The target is a reverse transcriptase zinc-binding domain-containing protein from Brassica, possibly just one domain of it: MGLSRPQRRGRNEVWCYFTSRLHLAPPIDFEEVLRWMVLPSRNSNVATIMKLLFQASLYYIWRERNSRVHTDVARSPSSLIGEIKSLMRLKLDLMSRAQRVLVGEMSLLATWFDNF

The starting design is a 64-residue minibinder: MSKREQRIARVRSLLERYPKDDSARILLQAILVVVETSEPGNPAIDEDTDYYIEAFERVAREQE

Predicted starting complex, target first:
């Protein structure tokens, strides 16, 4: 019985890891998640991070399914989570350096570290 | 045409190439909703979206 989040997204563990660490509760159904992406958080930095994670999570799942490698090596959820975290840190670091932040506001990278 | 409208058009063109039950459509739908729901000119979103669109266009060319 499939209790995972929308089956089109592949592994539920990766998605649940990121959404729970951001303290977000997305709907279970994929079409509802698409609608939820209009405003996943009232914090604009969290919303941006969630949208980046949505694309990254689906990209890695898509790559796994379309692998043509003859060896039957599948990456664990923890390995995929680690790869996505490394990618996000690099992207957000570069973006935060260009971001103009008012006094008392957090950068994208600072927001990331508050949650990860 | 704005860059945002161009991105939307590129993703929709890619969507036409894949059957409805193909896993590629799931990722393309995610890209589309992110572009459509984000404020124009957000560099984090724009750079990420461009990367994924270009990756998909490359794969689509190779499959022909």
């Amino acid at each position: 019985m499939g209790l995972s989040r929308p089956q089109r997204r592949g592994r539920n563990e990766v998605w649940c890891y990121f959404t729970s660490r951001l303290h977000l509760a997305p709907p279970i159904d994929f079409e509802e998640v698409l609608r939820w992406m209009v405003l996943p958080s009232r914090n604009s930095n969290v919303a941006t991070i969630m949208k980046l994670l949505f694309q990254a999570s689906l990209y890695y799942i898509w790559r796994e399914r379309n692998s043509r490698v003859h060896t039957d090596v599948a990456r664990s959820p923890s390995s995929l989570i680690g790869e996505i975290k490394s990618l996000m840190r690099l992207k957000l670091d570069l973006m935060s350096r260009a971001q103009r932040v008012l006094v008392g506001e957090m950068s994208l990278l600072a927001t990331w570290f508050d949650n990860f | 045409m704005s860059k945002r409208e161009q991105r939307i058009a590129r993703v929709r063109s890619l969507l036409e190439r894949y059957p409805k039950d193909d896993s590629a459509r799931i990722l393309l739908q995610a890209i589309l909703v992110v572009v459509e729901t984000s404020e124009p000119g957000n560099p984090a979103i724009d750079e990420d979206t461009d990367y994924y669109i270009e990756a998909f266009e490359r794969v689509a060319r190779e499959q022909e």

The site lies on the target's helices. Binder helix 2 runs over a largely hydrophobic surface formed by target F30, L34, M37, F54 and L58, and reaches target K51. Binder helix 3 passes target M95, K91, L52, Q55, Y59 and W62. All structures and all gains or losses in binding here come from computation, and no measurement has confirmed them.

Every edit is to the binder, and each variant is compared with the baseline, the best design up to that point.

What does Y52->L do in helix 3? It is predicted to weaken binding greatly. The tyrosine lies against target Q55 and Y59, whereas the leucine variant cannot be placed on the target with confidence. A broad aromatic ring probably covers this surface in a way that a shorter, branched side chain cannot.

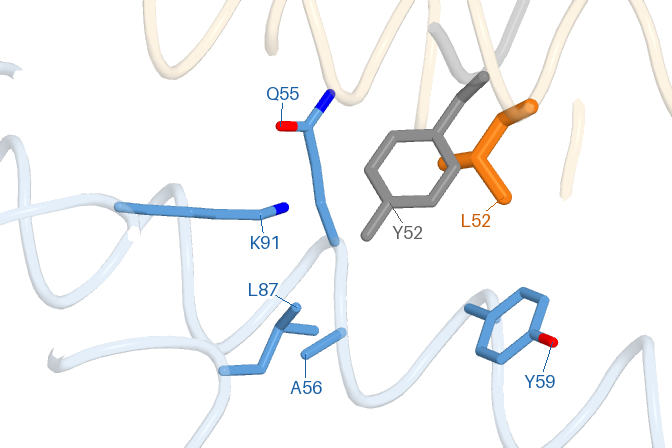
Y52->L beside target Q55, A56 and Y59, with the old side chain gray, the new one orange and target residues blue. Each close-up shows one of several predicted models, with close polar atoms joined by dashes; the text counts only contacts that most of the models share.

How do L27->N, I31->L and F56->R fare together? They come out far behind in the prediction. In the baseline, binder L27 rests on target L58, Y59 and W62, binder F56 also meets W62, and binder I31 grazes target Q55. The variant has no reliable pose. Bringing polar groups onto a hydrophobic patch is a plausible cause, though no single edit can be blamed.

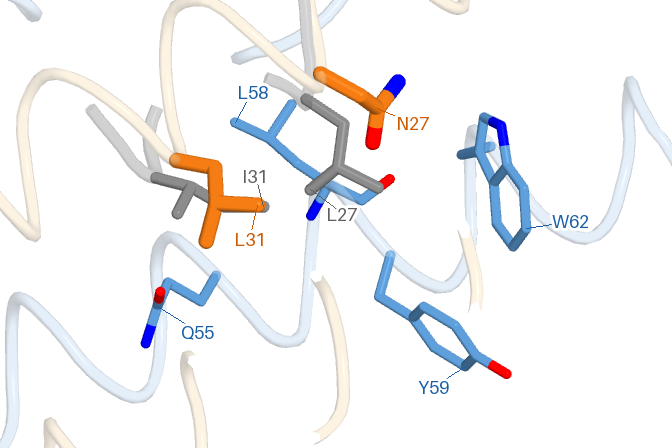
L27->N and I31->L near target Q55, L58, Y59 and W62.

What about A30->S with D48->I? The pair makes a much poorer predicted binder, again without a dependable pose. Binder A30 normally sits against target F54, while binder D48 touches target L52, hydrogen-bonds to Q55 and forms a salt bridge with K91. Serine brings a hydroxyl to a nonpolar spot and isoleucine cannot make the aspartate's polar bonds, so either could be costly.

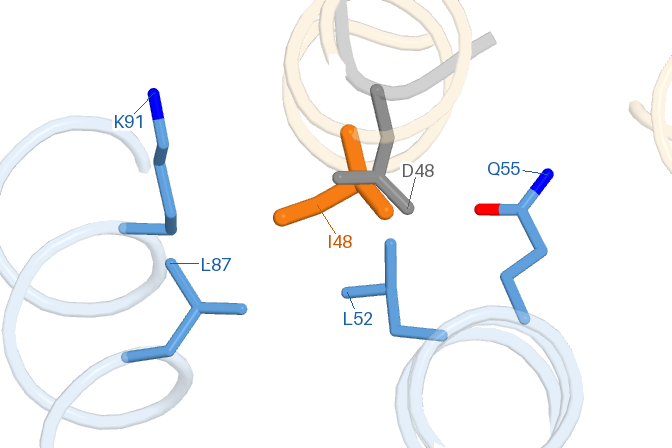
D48->I among target L52, Q55, L87 and K91.

What follows from I45->A in helix 3? It is predicted to strengthen binding and becomes the baseline. Isoleucine presses on target T48, K51 and L52, while alanine only brushes M95. Binder T37 and S38 lose hydrogen bonds, but binder Q29, V33 and Y52 gain packing with target L34, F54 and A56, respectively. The smaller side chain may let the helices settle differently.

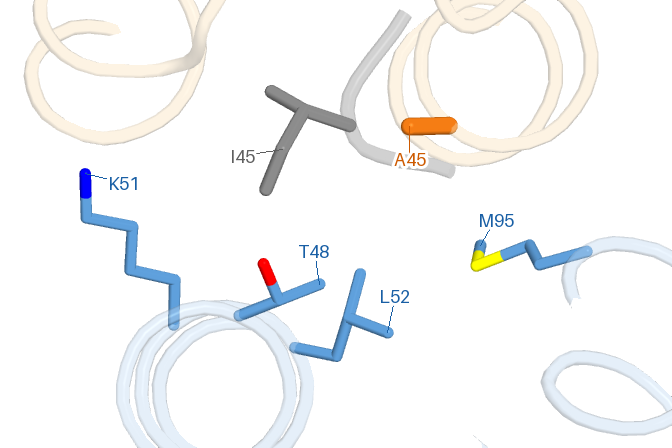
I45->A near target T48, K51, L52 and M95.

How does helix 2 respond to L27->V and T37->S? The variant comes out ahead in the prediction, and both edits are kept. Valine holds on to target Y59 and W62 but lets go of L58. Serine preserves the threonine's contact with target V38 and its hydrogen bonds to K51. Binder A24 now reaches target W62, and binder V59 reaches target Y59. Slimmer side chains perhaps allow a closer fit, but their shares cannot be separated.

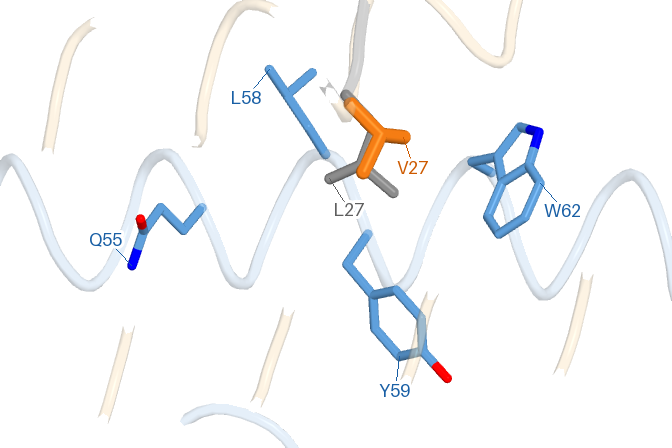
L27->V facing target L58, Y59 and W62.

Does I26->H in helix 2 make a difference? Predicted binding stays about level, and the edit is not adopted. Histidine keeps the contact with target F30 and exchanges the one with L58 for a hydrogen bond to R11. Binder V27 picks up target L58, which may offset the loss.

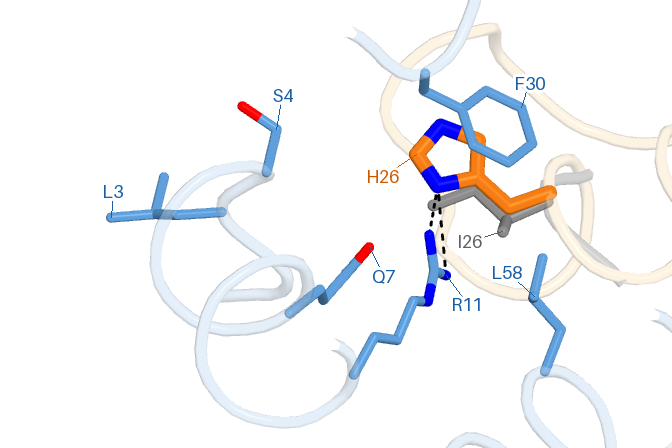
I26->H near target R11, F30 and L58.

What happens when P19->G, I26->H and A45->I are combined? They are predicted to boost binding, and this variant is the new baseline. Loop position 19 has no lasting target contact as either residue. Histidine touches target F30 but not L58, and the restored isoleucine meets target K51. Binder V27 gains target L58 and binder A60 gains W62, while binder V59 leaves target Y59. Since I26->H alone was neutral and removing I45 helped earlier, the gain may depend on context or on a more flexible loop; the contacts do not settle it.

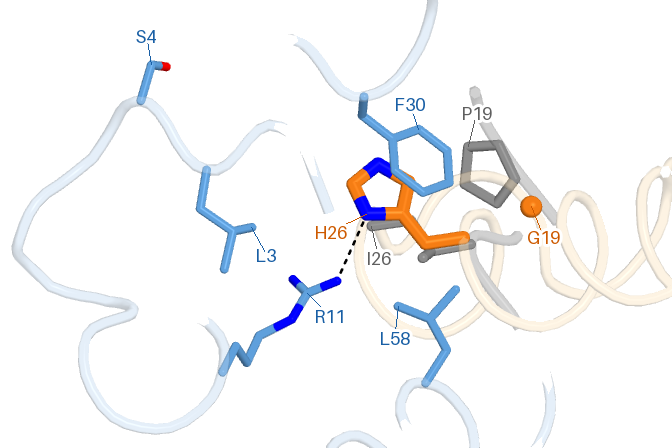
I26->H and P19->G, shown with target R11, F30 and L58.

Where do A24->I, A44->P and Y51->V lead? To a poorer predicted binder. Positions 24 and 44 still touch target W62 and M95, respectively, and valine gives up the tyrosine's faint contact with target Y60 and K91. Despite some new packing elsewhere, binder Y52 loses target A56 and binder A60 loses W62. Extra bulk at 24 or proline's constrained backbone might shift the helices.

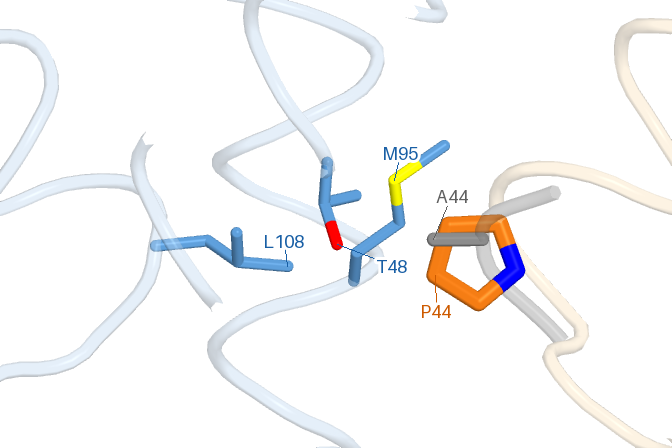
A44->P near target T48, M95 and L108.

What is the effect of A24->F with S37->T? The two are predicted to diminish binding sharply. Phenylalanine meets target W62 as alanine did, and threonine keeps the hydrogen bonds to target K51 while adding contact with M37. However, binder I45 loses target K51 and binder A60 loses W62. Larger residues at both ends of helix 2 may push helix 3 out of place.

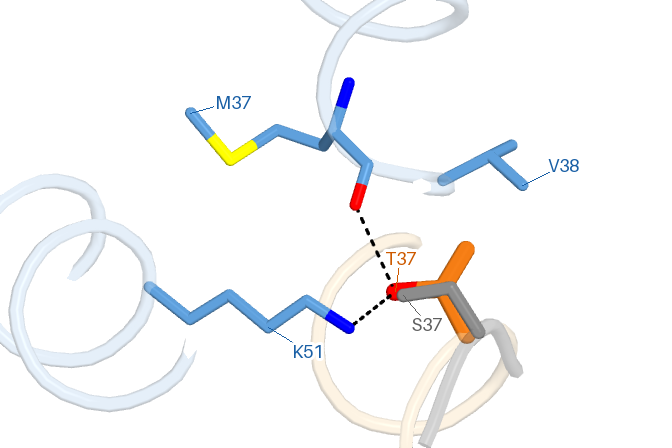
S37->T beside target M37, V38 and K51.

How do S23->I, V33->Y and Y52->F turn out? Far behind in the prediction, with no trustworthy pose. In the baseline, binder S23 skims target W62 and R65, binder V33 nestles among target L34, M37 and F54, and binder Y52 covers target Q55, A56 and Y59. A tyrosine may be too large for the valine's place, although the other edits, including the lost hydroxyl at 52, could contribute.

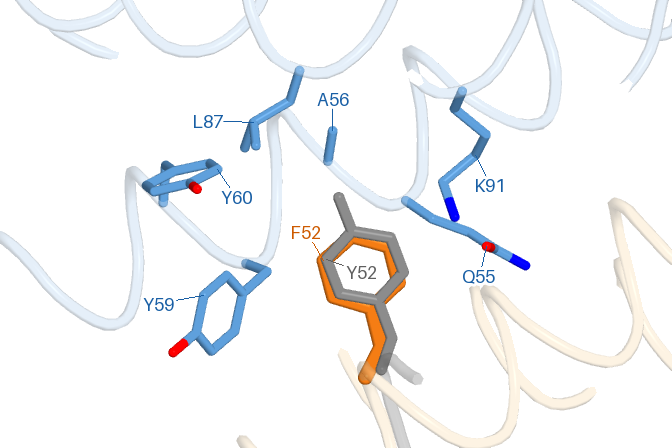
Y52->F near target Q55, A56, Y59 and Y60.

And S23->L with S38->A? Predicted binding hardly moves, so the baseline stands. Leucine turns a glancing contact with target W62 and R65 into real packing, while loop position 38 only grazes target K51 either way. Both positions seem to be peripheral, where added hydrophobic surface earns little.

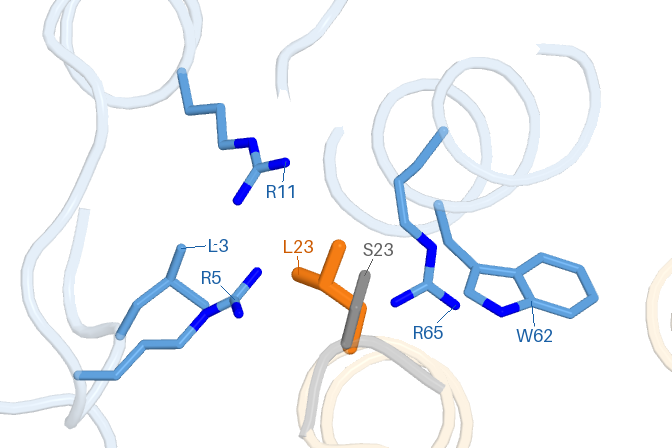
S23->L beside target W62 and R65.

What does V34->H do in helix 2? It is predicted to weaken binding severely. Valine sits against target K51 and Q55, but the variant takes a different pose, with the histidine at target W62. The original space probably suits a compact nonpolar group and cannot house a larger polar ring.

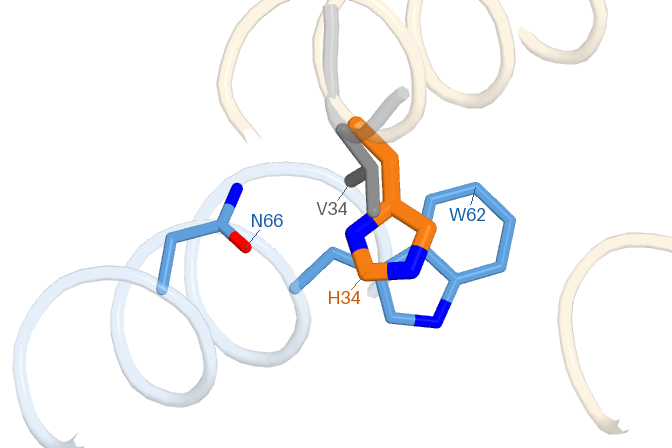
V34->H near target W62 and N66, with the old binder laid onto the new pose.

Does Q63->E, near the end of helix 3, matter? The variant ties with the baseline, roughly, in the prediction and is set aside. Glutamine is only just in reach of target N66 and H70, whereas glutamate lies against both and hydrogen-bonds to H70. At the rim, such a bond may do little more than replace one with water.

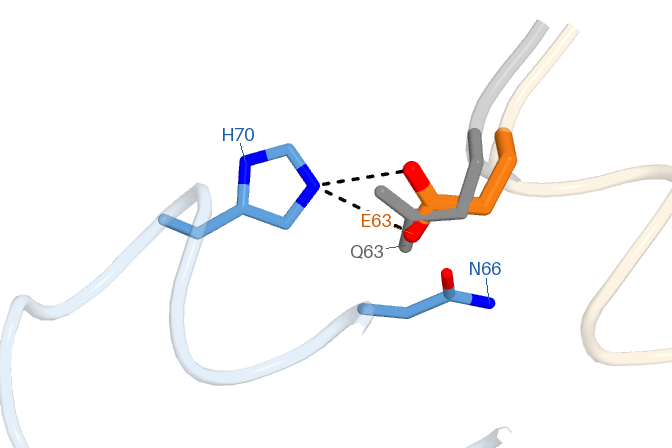
Q63->E next to target N66 and H70.

What comes of A30->V, D48->L and Y52->H? They give a far poorer predicted binder. Valine extends its reach from target F54 to F30, Q55 and L58. Leucine touches target L52 and K91, but the salt bridge to K91 and the hydrogen bond to Q55 are gone. Histidine keeps target Q55 and Y59 and loses A56. The extra packing apparently does not repay the lost polar bonds and smaller ring, and the valine may itself crowd the interface.

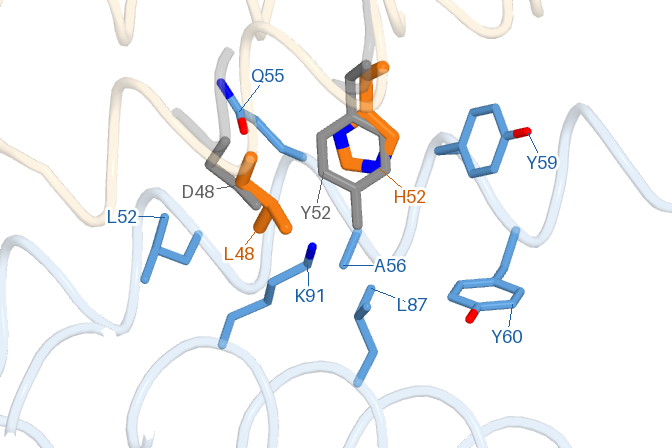
Y52->H and D48->L among target L52, Q55, A56, Y59 and K91.

How do V34->A, A44->G and F56->Y compare with the baseline? They fall far behind in the prediction. The pose shifts: position 34 moves from target K51 and Q55 to W62, position 44 leaves target M95 for a backbone hydrogen bond with R65, and position 56 goes from target W62 to L34. Valine at 34 may help fix the binder's position, as both replacements there accompany a changed pose, though here it is one edit of three.

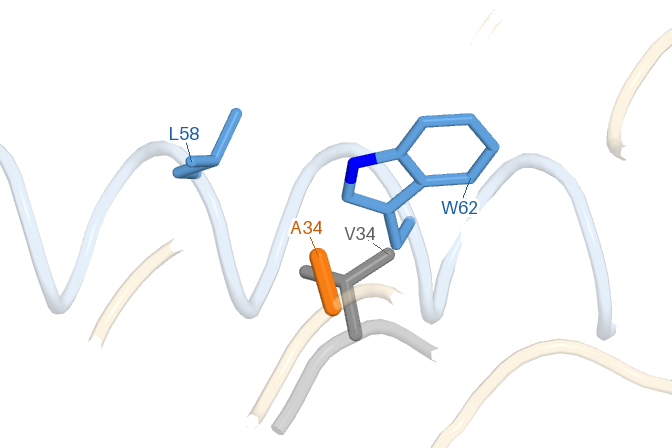
V34->A near target L58 and W62, with the old binder laid onto the new pose.

What about Q29->G, S37->A and Y52->W? Predicted binding is essentially unchanged, and none is carried forward. Glycine gives up most of the contact with target F30 and L34, and alanine loses the hydrogen bonds to target K51. Tryptophan keeps the tyrosine's partners and adds target L87 and K91. Binder D48 loses its hydrogen bond to target Q55, while binder D22 gains a salt bridge with target R5. Gains and losses may cancel.

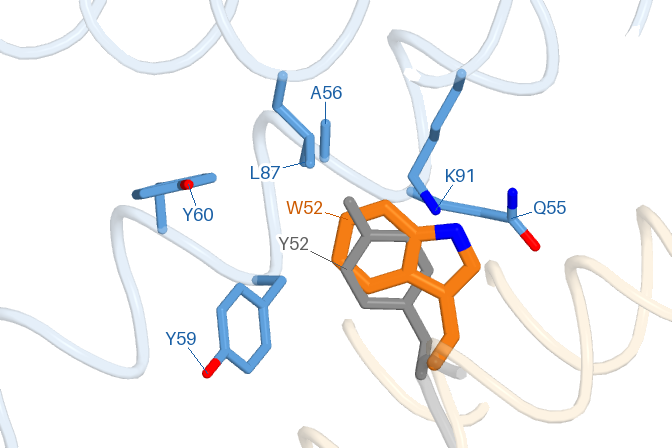
Y52->W among target Q55, A56, Y59, L87 and K91.

What does A24->F do on its own? It is predicted to diminish binding greatly, so this edit could account for the earlier result with S37->T. Phenylalanine still touches target W62 and binder A30 gains target L58, but binder A60 loses W62, as it does whenever position 24 is enlarged. A bulky group here likely keeps helix 3 from closing on the tryptophan.

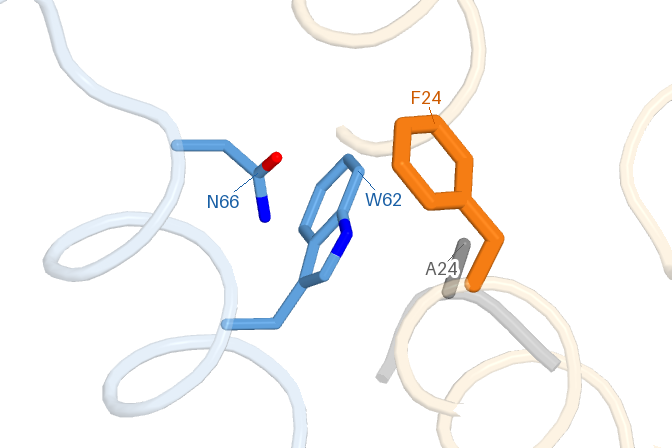
A24->F beside target W62 and N66.

How does V33->I fare alongside F56->G? The variant is a much poorer predicted binder. Isoleucine keeps the valine's contacts and adds target V38, while glycine abandons target W62. Binder I45 also loses target K51, and binder T49 its hydrogen bond to target Q55. Removing an aromatic ring and putting flexible glycine into helix 3 is the likelier cause, though neither edit is tested alone.

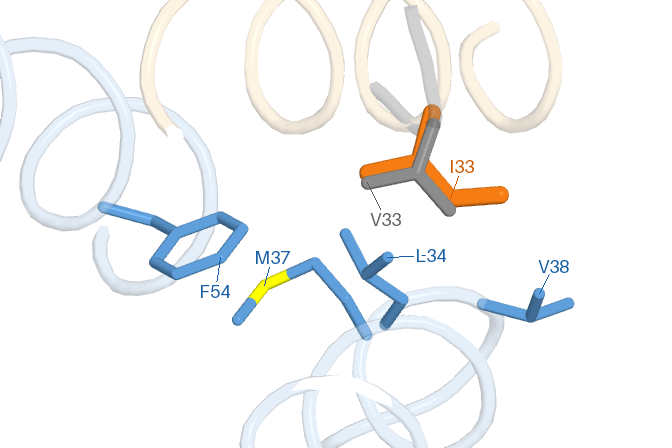
V33->I among target L34, M37, V38 and F54.

What does H26->Q change? Very little in predicted binding, and histidine stays. Both side chains rest on target F30, which suggests that this contact does not require a ring.

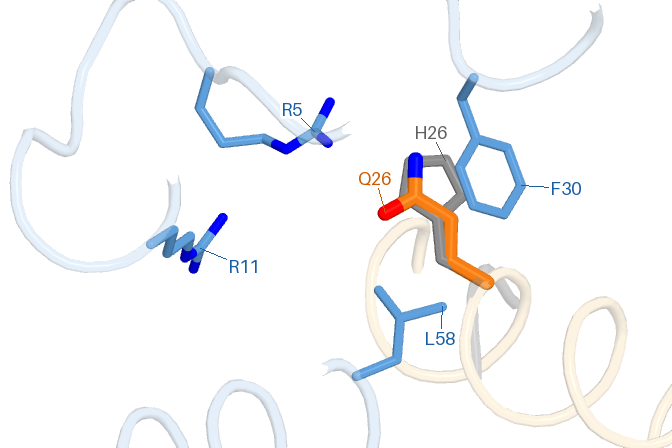
H26->Q near target R11, F30 and L58.

The best design overall carries P19->G, I26->H, L27->V and T37->S, with isoleucine back at 45. It comes out far ahead of the start in the prediction, and its modelled interface is a confident one.

Its sequence is: MSKREQRIARVRSLLERYGKDDSARHVLQAILVVVESSEPGNPAIDEDTDYYIEAFERVAREQE

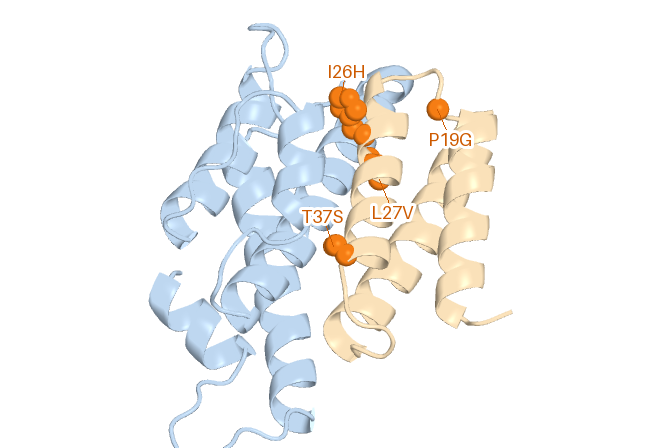
The whole final complex, with the target pale blue, the binder pale orange and the side chains that differ from the start as orange spheres.

For this target, the predictions favor compact nonpolar side chains along binder helix 2: alanine at 24 against target W62, valine at 27 on L58, Y59 and W62, alanine at 30 on F54, valine at 33 among L34, M37 and F54, and valine at 34 against K51 and Q55. Serine at binder position 37 supplies hydrogen bonding to target K51. On helix 3 they favor aspartate at 48 for target Q55 and K91, a large aromatic at 52 over target Q55 and Y59 (tyrosine, or possibly tryptophan), and phenylalanine at 56 on target W62. Binder positions 23, 26, 38 and 63 appear more forgiving, and the preference at 45 seems to depend on context.

The clearest things to avoid, each predicted to be costly on its own, are phenylalanine at 24, histidine at 34 and leucine at 52. Replacing binder D48 with a hydrophobic residue or replacing binder F56 also looks unfavorable, though that evidence comes only from combined edits. Added contacts alone do not ensure better predicted binding; a close fit of both helices seems to count for more.